How a nanobody's side chains meet nicotinamide riboside kinase 1

The most distinctive residue of this site is a lysine at the end of a glycine-rich loop, the kind of loop that kinases use to hold the phosphates of a nucleotide. It belongs to nicotinamide riboside kinase 1, an enzyme that phosphorylates a vitamin B3 precursor on the way to NAD. The binder is a nanobody, a single antibody domain that reaches its target mostly through three variable loops, CDR1, CDR2 and CDR3. The structures and the binding effects described here alike came from calculation, not from experiment.

Target, nicotinamide riboside kinase 1: MKTFIVGISGVTNGGKTTLAKNLQKHLPNCSVISQDDFFKPESEIETDKNGFLQYDVLEALNMEKMMSTISCWMESARRSVVSTDRESAEEIPILIIEGFLLFNYKPLDTIWNRSYFLTIPYEECKRRRSTRVYEPPDSPGYFDGHVWPMYLKHRQEMQDITWEVVYLDGTKSEEDLFLQVYEDLIQELAKQKCLQVTA
Starting nanobody: QVQLQESGGGLVQAGGSLRLSCAASGSISKFSLVGWYRQAPGKEREFVAGILSSGRTNYADSVKGRFTISRDNDTVYLQMNSLKPEDTAVYYCAAQRREGGEGFDILHYWGQGTQVTVSS

This is the structural model for those sequences.
């Protein structure tokens, strides 16, 4: 295996971006692609009949551009490996893809070497949103009318996936989540080195 | 802190017109979507109309053809024509702003409401 691709998905406000950045700091030759960078312009975002902006759906994202970005990284990583010592596993290029709608997008189903999904109980997730910077009155509209239903829909769509997903408790501290995932990734990278050697 | 203030409510006879206004303490142009909701006594709050920063509009079926939402730089307006007694409600201005940074989010702001009463 010439690359190692990690998916970090899960509930919004679950700490996906922080986890990805902490892992990048401690893993050699590690890049991060954030799904948040691929949102369509606001002018292209639809509203539903209840006035909710439809951001938490694949239609709000330029997934073709995201796939192109991933493909360019994979091609560049393969060329880098070929131009150095052949089949070197010491610094396998690592890509972390983080986003809230990853495991329901079929074109990505075959690329994952390791997949993580951050969960937070409904009450904690709702509480985190109500304490955001501008602190609006609790509005049962957007979170209950769009955010949480779309998260549940993503979870339902994941019932058909055929690979292992490691579910993470997003209520843990940033340090505990990092350590858990870092240790798991190191073990998985070591398994890849062992398979290459024994084969 | 963003504050939304509604004005223009009142009492009007059926078939009449009212114009509601919504102003923000900051710039209204910072919002992705600004709109109106209403809540009649004993009923759930329902969407009435919205206007995107692009100028695109959306209306509830119950008000299409009678209500018009519009905006200038500072204010969003709801022109309500051919009013019916069933339009009687508290009308709330609401705004949605996309928050950047870690974890994409839509922040949802509400005004205090303005009463509209349509007499038969």
């Amino acid at each position: 295996m010439k690359t190692f691709i990690v998916g970090i998905s899960g509930v919004t406000n679950g700490g996906k971006t922080t986890l990805a950045k902490n892992l990048q700091k401690h893993l050699p030759n590690c890049s991060v692609i954030s799904q948040d960078d691929f949102f369509k312009p606001e002018s292209e975002i639809e509203t539903d009949k209840n006035g909710f902006l439809q951001y938490d759906v694949l239609e709000a994202l330029n997934m073709e551009k995201m796939m192109s970005t991933i493909s360019c990284w994979m091609e560049s990583a393969r060329r880098s490996v070929v131009s150095t010592d052949r089949e070197s596993a010491e610094e396998i290029p690592i890509l972390i893809i983080e986003g809230f709608l990853l495991f329901n997008y079929k074109p990505l189903d075959t690329i994952w070497n390791r997949s993580y999904f951050l969960t937070i109980p409904y009450e904690e997730c709702k509480r985190r949103r109500s304490t955001r910077v501008y602190e609006p009155p609790d509005s049962p509209g957007y979170f209950d009318g769009h955010v949480w239903p779309m998260y549940l829909k993503h979870r339902q769509e994941m019932q058909d996936i055929t690979w292992e997903v490691v579910y993470l408790d997003g209520t843990k501290s940033e340090e505990d989540l990092f350590l858990q995932v870092y240790e798991d990734l190191i073990q998985e990278l070591a398994k890849q080195k062992c398979l290459q050697v024994t084969a | 802190q963003v504050q939304l203030q509604e004005s223009g409510g009142g009492l009007v006879q059926a078939g009449g017109s009212l114009r509601l206004s919504c102003a923000a303490s900051g710039s209204i142009s910072k919002f992705s979507l600004v709109g109106w909701y209403r809540q009649a006594p004993g009923k759930e709050r329902e969407f009435v109309a919205g206007i995107l920063s692009s100028g695109r509009t959306n209306y509830a079926d119950s008000v299409k053809g009678r209500f018009t939402i519009s905006r200038d730089n500072d204010t969003v307006y709801l022109q309500m024509n051919s009013l019916k007694p069933e339009d009687t409600a508290v009308y709330y201005c609401a705004a949605q702003r996309r928050e950047g940074g870690e974890g994409f989010d839509i922040l949802h702001y509400w005004g205090q409401g303005t009463q509209v009463t349509v007499s038969s």

Residues are numbered sequentially along each chain. The distinctive lysine is target K16. Around it lie acidic residues (D36, E42), basic ones (R129, R132) and a greasy, aromatic group (F39, F52, L53, Y55, Y142). In the starting model, CDR3 of the binder did much of the work: Q96 hydrogen-bonded to the backbone of target G51 and L53, F104 lay against F39 and Y55, and D105 formed a salt bridge with R129. From CDR1, binder S32 hydrogen-bonded to E42 and L33 rested on L53. From CDR2, R56 reached the backbone of S43 and I45.

The first candidate combined L52R in CDR2 with L107I in CDR3. Binder L52 had only grazed target L53, and L107 had only grazed R132. The predicted effect was negative, and the starting design remained the best design so far. The model gave no dependable placement, so there were no new contacts to read. Arginine puts a positive charge where a greasy side chain had been, but with two substitutions together neither can be blamed.

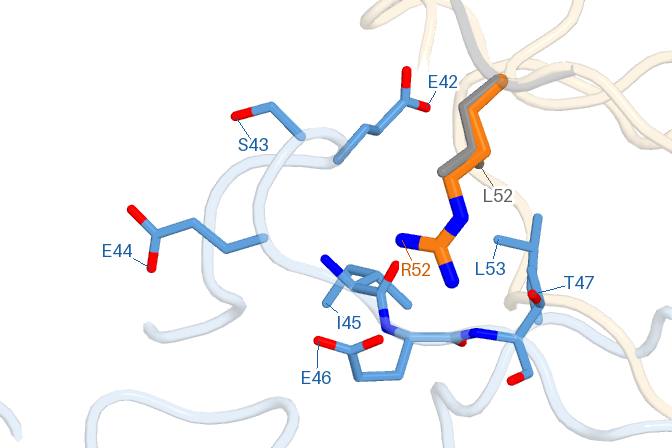
Close-up of L52R laid onto the earlier design's pose, with the old side chain in gray, the new one in orange and target residues including E42, S43, T47 and L53 in blue. Each close-up shows one of several predicted models, with close polar atoms joined by dashes; some don't hold up in repeat predictions, and the text doesn't count them.

The next candidate carried L107I alone, again replacing a CDR3 leucine that lightly touched target R132. Here too the predicted effect was negative, and the substitution was dropped. No reliable placement emerged. Leucine and isoleucine are equally greasy and equal in size, differing only in where they branch, so the slight contact of the old residue does not explain the result.

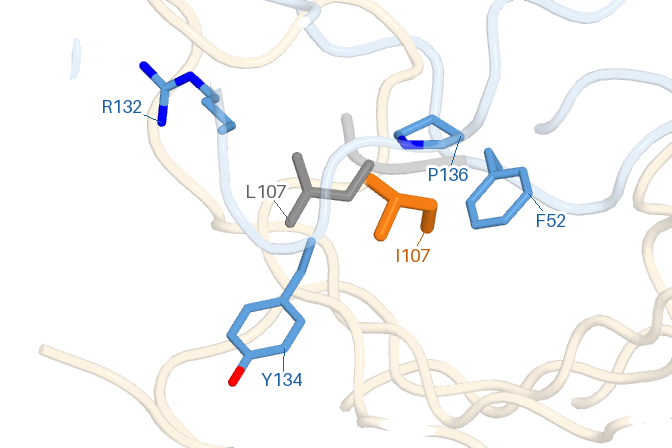
Close-up of L107I with target residues F52, R132, Y134 and P136.

I106L made a similarly small change one position earlier in CDR3. Binder I106 sat against target Y55 and Y142. The predicted effect was neutral, too close to call, and the best design so far kept its isoleucine. Leucine held both tyrosines and added L53, while S54 in CDR2 let go of S43. Both side chains are greasy and the same size, which probably explains why so little changed.

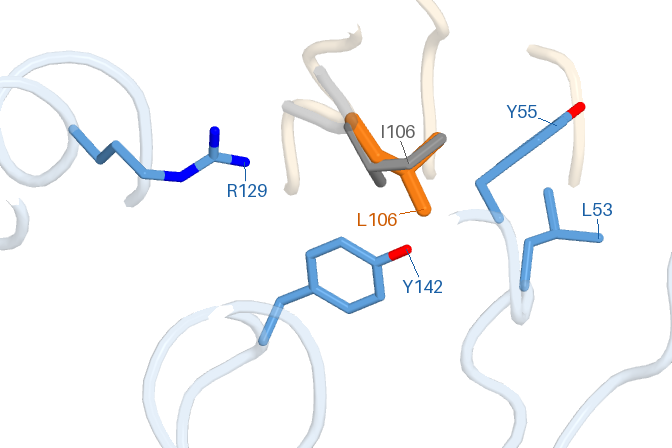
Close-up of I106L with target residues L53, Y55, R129 and Y142.

L33M in CDR1 came together with G103R in CDR3. Binder L33 rested on target L53, while G103 lightly touched N13, T17 and D36. For this pair the predicted effect was negative, and neither substitution was kept. The model could not place the candidate with any certainty. Glycine has no side chain, so arginine brings a great deal of bulk to a close-fitting spot; that may have hurt, though L33M was not tested separately.

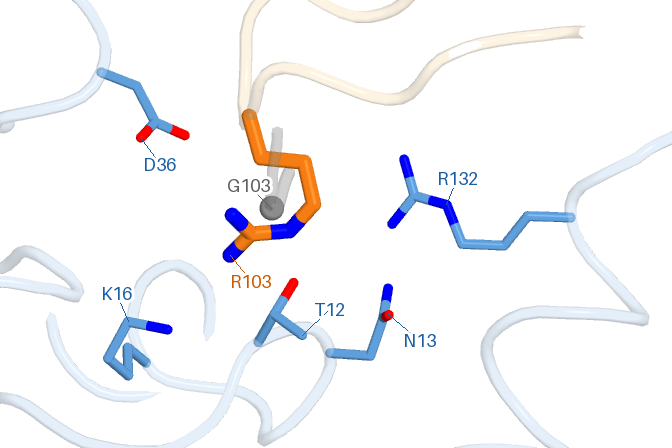
Close-up of G103R with target residues T12, N13, K16, D36 and R132.

The next candidate paired R56T in CDR2 with D105Q in CDR3. The side chain of binder R56 hydrogen-bonded to the backbone of target S43 and I45, and D105 held its salt bridge with R129. A negative predicted effect followed, and both original residues stayed. No trustworthy contacts were available for the new side chains. Glutamine is uncharged and cannot form a salt bridge, a likely part of the loss, but threonine is also much shorter than arginine, and the two changes were not separated.

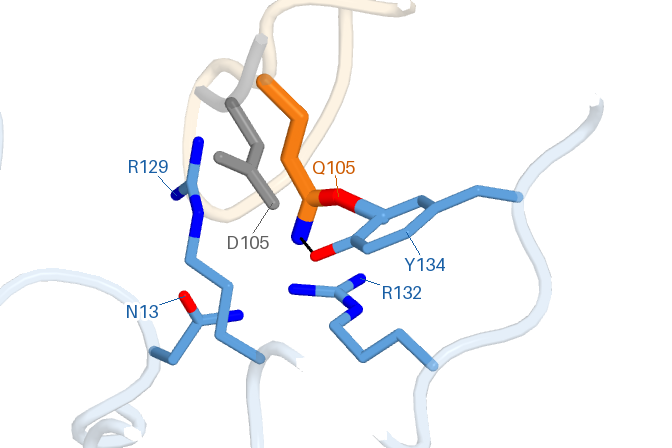
Close-up of D105Q with target residues N13, R129, R132 and Y134.

In CDR1, S32Q and L33F were introduced side by side. Binder S32 hydrogen-bonded to target E42, and L33 lay on L53. The predicted effect of the pair was negative, leaving the best design so far unchanged. Its placement was too uncertain to interpret. Both new side chains are larger than the old ones, so crowding is a reasonable guess, but no more than that.

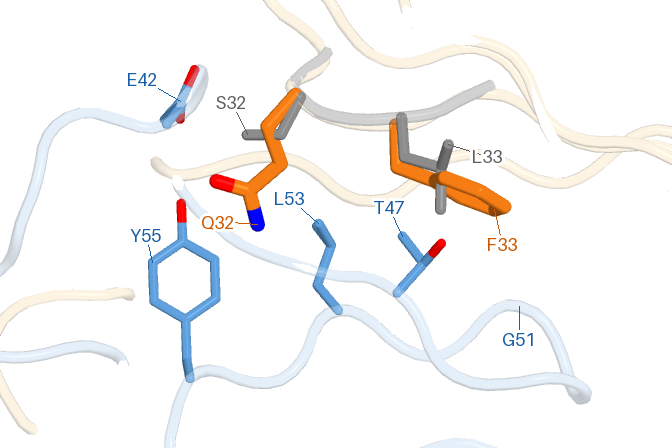
Close-up of L33F and S32Q laid onto the earlier design's pose, with target residues E42, T47, G51, L53 and Y55.

R56H then appeared with Y109G. Binder R56, in CDR2, still hydrogen-bonded to the backbone of target S43 and I45, whereas Y109, near the end of CDR3, had no steady contact. Once more the predicted effect was negative, and neither substitution was carried forward. The new contacts could not be resolved. Histidine is shorter than arginine and may not reach as far, but the loss of the tyrosine side chain could matter equally.

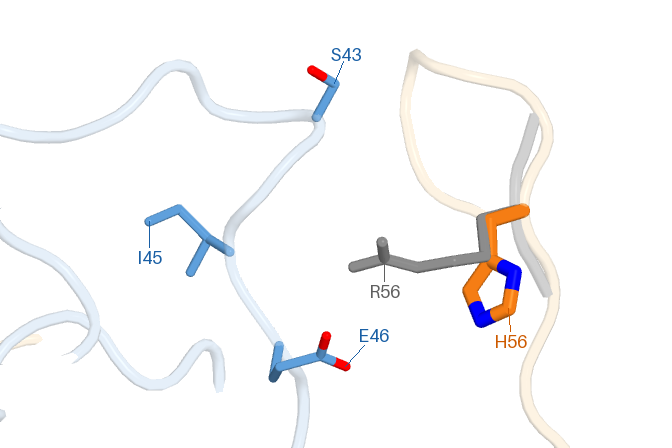
Close-up of R56H laid onto the earlier design's pose, with target residues S43, I45 and E46.

L52H was tried alone in CDR2, at the leucine that only grazed target L53. This time the predicted effect was positive, and H52 became part of the best design so far. The histidine side chain hydrogen-bonded to the backbone of E42 and lay against E42 and S43. Nearby, S32 now touched E42, L33 touched T47, and Y37 hydrogen-bonded to the backbone of G51, while N58 lost its hydrogen bond to T47. A polar ring probably suits this polar stretch better than a greasy chain.

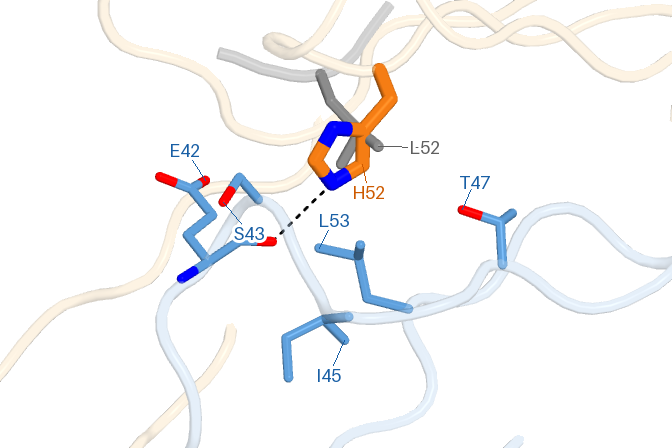
Close-up of L52H with target residues E42, S43, I45, T47 and L53.

The next candidate joined L33H in CDR1 to F104P in CDR3. Binder L33 touched target T47 and L53; F104 lay against F39 and Y55. The predicted effect was positive, and both substitutions were kept. H33 held its earlier neighbors and added G51. P104 kept both aromatic residues and also met T12, D56 and F100. H108 exchanged F52 for V133, and Y37 lost its bond to the G51 backbone. Compact, greasy proline seems to suit this aromatic pocket, but the gain belongs to the pair.

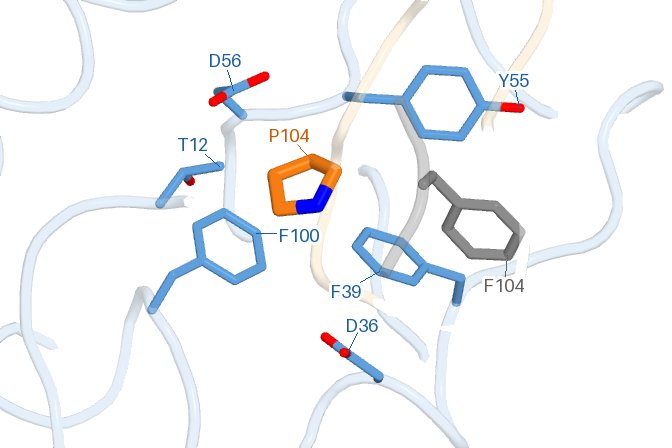
Close-up of F104P with target residues T12, D36, F39, Y55, D56 and F100.

G100S and H108V followed, both in CDR3. Binder G100 had no steady contact, while H108 lay against target V133 and Y142. The predicted effect was again positive, so S100 and V108 joined the best design so far. S100 still touched nothing steadily, and V108 kept Y142 but gave up V133. Fewer contacts do not explain a gain; greasy valine may simply sit more comfortably beside an aromatic ring, though G100S could have contributed.

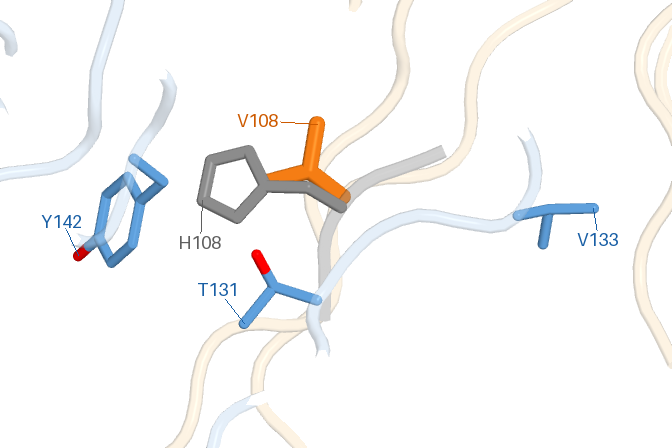
Close-up of H108V with target residues T131, V133 and Y142.

Q96F and G103N were then combined in CDR3. The side chain of binder Q96 hydrogen-bonded to the backbone of target G51 and L53 and rested on L53; the backbone of G103 hydrogen-bonded to D36. The predicted effect was strongly negative, and both old residues remained. The candidate had no placement worth reading. A bulky ring replaced a slim amide at position 96, a possible cause, but the asparagine clouds the comparison.

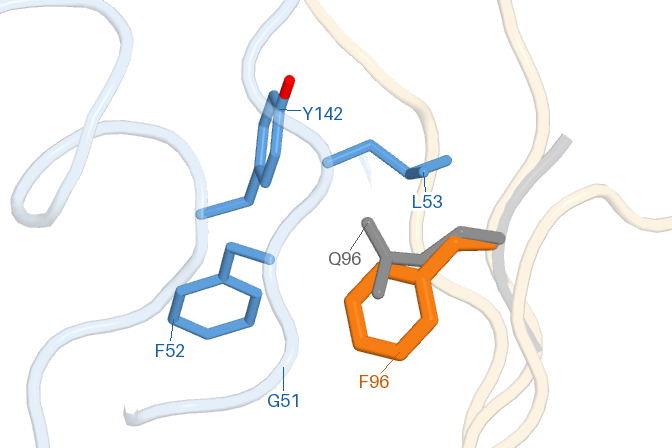
Close-up of Q96F laid onto the earlier design's pose, with target residues G51, F52, L53 and Y142.

S32L in CDR1 was paired with S54D in CDR2. Binder S32 hydrogen-bonded to target E42 through both backbone and side chain and also touched L53; S54 rested on S43. The pair's predicted effect was positive, and both substitutions were adopted. L32 kept E42 and L53 and gained Y55, whereas D54 only skimmed E42 and S43. H33 and Y37 moved onto F52, and H52 onto L53; H33 left T47 and L53, and F47 left G51. Leucine's greasy match to L53 and Y55 is a plausible reason, but the aspartate's share is unknown.

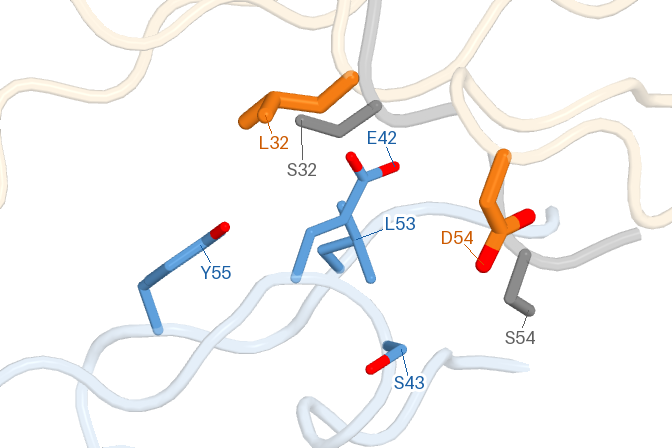
Close-up of S32L and S54D with target residues E42, S43, L53 and Y55.

Q96Y returned to CDR3 on its own. Binder Q96 now lay against target F52 and L53, its side chain hydrogen-bonded to the L53 backbone. The predicted effect was strongly negative, and glutamine stayed. Y96 hydrogen-bonded to the G51 backbone and touched L53 and Y142, but the whole binder shifted: H33 lost G51 and F52, and Y37 lost F52. Since tyrosine still made a hydrogen bond, its bulk is the likelier problem.

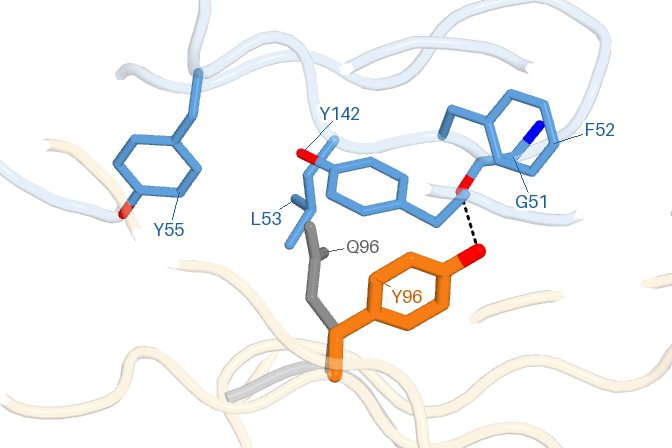
Close-up of Q96Y with target residues G51, F52, L53, Y55 and Y142.

Q96H put a smaller, polar ring at the same place, against the same contacts with target F52 and L53. Strongly negative was the predicted effect here as well, so Q96 was retained. No dependable contacts could be assigned to H96. Like the other replacements tried here, histidine swaps a flexible amide for a rigid ring, which may be what this spot does not tolerate.

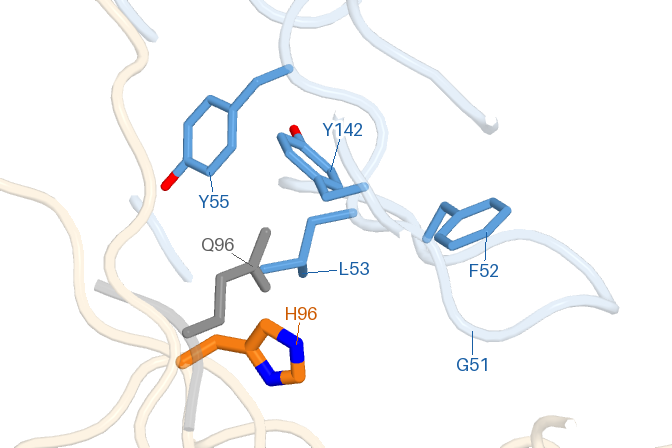
Close-up of Q96H with target residues G51, F52, L53, Y55 and Y142.

R98N and Y109H came next, both in CDR3. Binder R98 lay along target F39, and Y109 rested on V133. The predicted effect was negative, and both substitutions were discarded. Neither new side chain kept a steady contact. H33 returned to T47 and L53 and F47 to G51, while H33 and Y37 lost F52 and H52 lost L53. Asparagine is much shorter than arginine, which may explain the lost contact with F39, but the overall loss cannot be divided between the two.

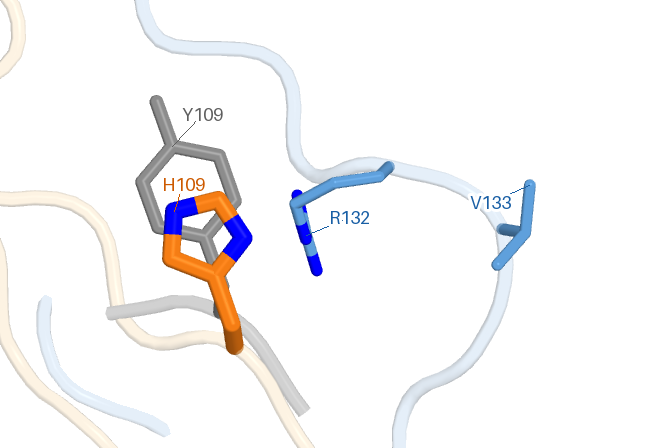
Close-up of Y109H with target residues R132 and V133.

G103Y was joined by V108A. The backbone of binder G103 hydrogen-bonded to target T12 and D36, and V108 touched F52 and Y142. The predicted effect was strongly negative, and neither change was kept. Y103 lay against F39 and Y55 but lost both backbone bonds; A108 kept only Y142. H33, Y37, H52 and F47 rearranged just as in the previous candidate. The tyrosine's bulk may have displaced the loop, though alanine also gave up greasy surface.

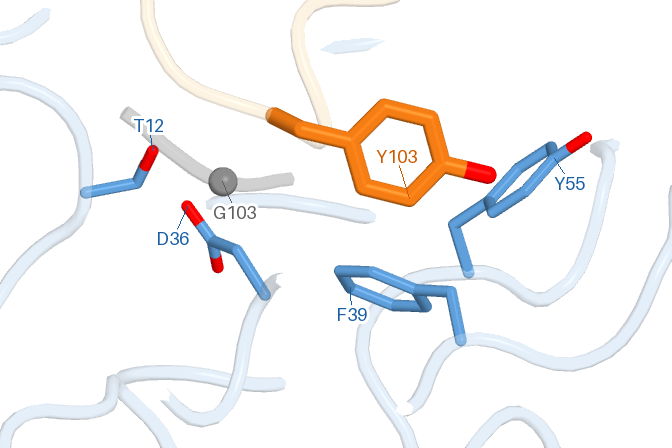
Close-up of G103Y with target residues T12, D36, F39 and Y55.

G101H and V108T formed the last candidate. Binder G101 made only light contact with target N13, and V108 again touched F52 and Y142. The predicted effect was strongly negative, and the best design so far stood. No clear placement was found. Threonine is close to valine in size but more polar, which may suit these aromatic neighbors less well, while histidine adds bulk at a glycine; the two remain entangled.

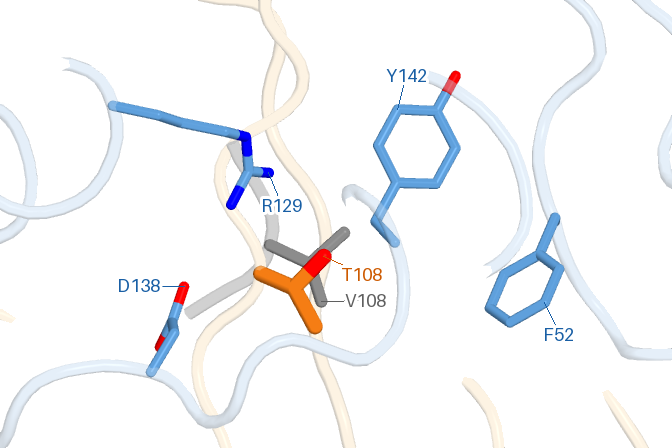
Close-up of V108T with target residues F52, R129, D138 and Y142.

The overall best is therefore the design that followed S32L/S54D. It carries S32L, L33H, L52H, S54D, G100S, F104P and H108V, and against the starting design its predicted effect is strongly positive.

Final nanobody: QVQLQESGGGLVQAGGSLRLSCAASGSISKFLHVGWYRQAPGKEREFVAGIHSDGRTNYADSVKGRFTISRDNDTVYLQMNSLKPEDTAVYYCAAQRRESGEGPDILVYWGQGTQVTVSS

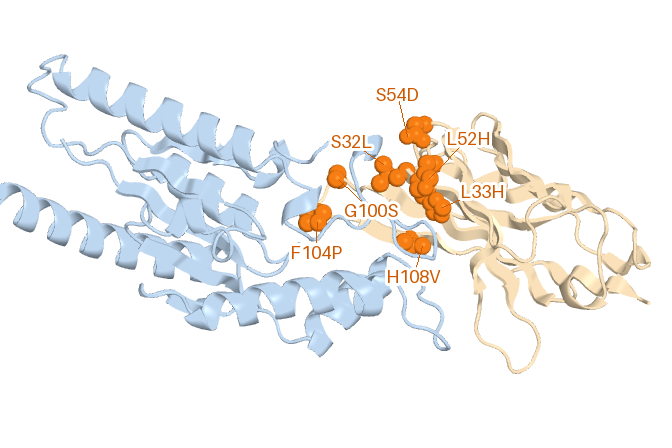
The whole final complex, with the target in pale blue, the binder in pale orange and the side chains that differ from the start as orange spheres.

What this target wants, as far as the predictions favor anything, is a CDR3 that fits closely and carries negative charge. In the final model, binder E102 forms a salt bridge with K16 and hydrogen-bonds along the glycine-rich loop, and D105 pairs with R132. These acids match the target's basic residues, and the one candidate that neutralized D105 fared worse, although R56 changed with it.

Position 96 gives the firmest lesson: keep glutamine. Phenylalanine, tyrosine and histidine all fared far worse, the last two on their own. Position 103 favors glycine, since arginine, asparagine and tyrosine all came with losses, though always alongside another substitution. Position 107 favors leucine over isoleucine, while position 106 accepts either. Proline at 104 and valine at 108 suit the greasy, aromatic surface in the final model, but each arrived with a partner.

In the other loops, histidine at 52 is the one gain shown by a single substitution. Leucine at 32 and histidine at 33 are favored with less certainty, because both came in pairs. R56 is best left alone, as are R98 and Y109, for the same guarded reason. The predictions advise against rings at 96, bulk at 103 and the loss of acidic side chains facing K16, R129 and R132.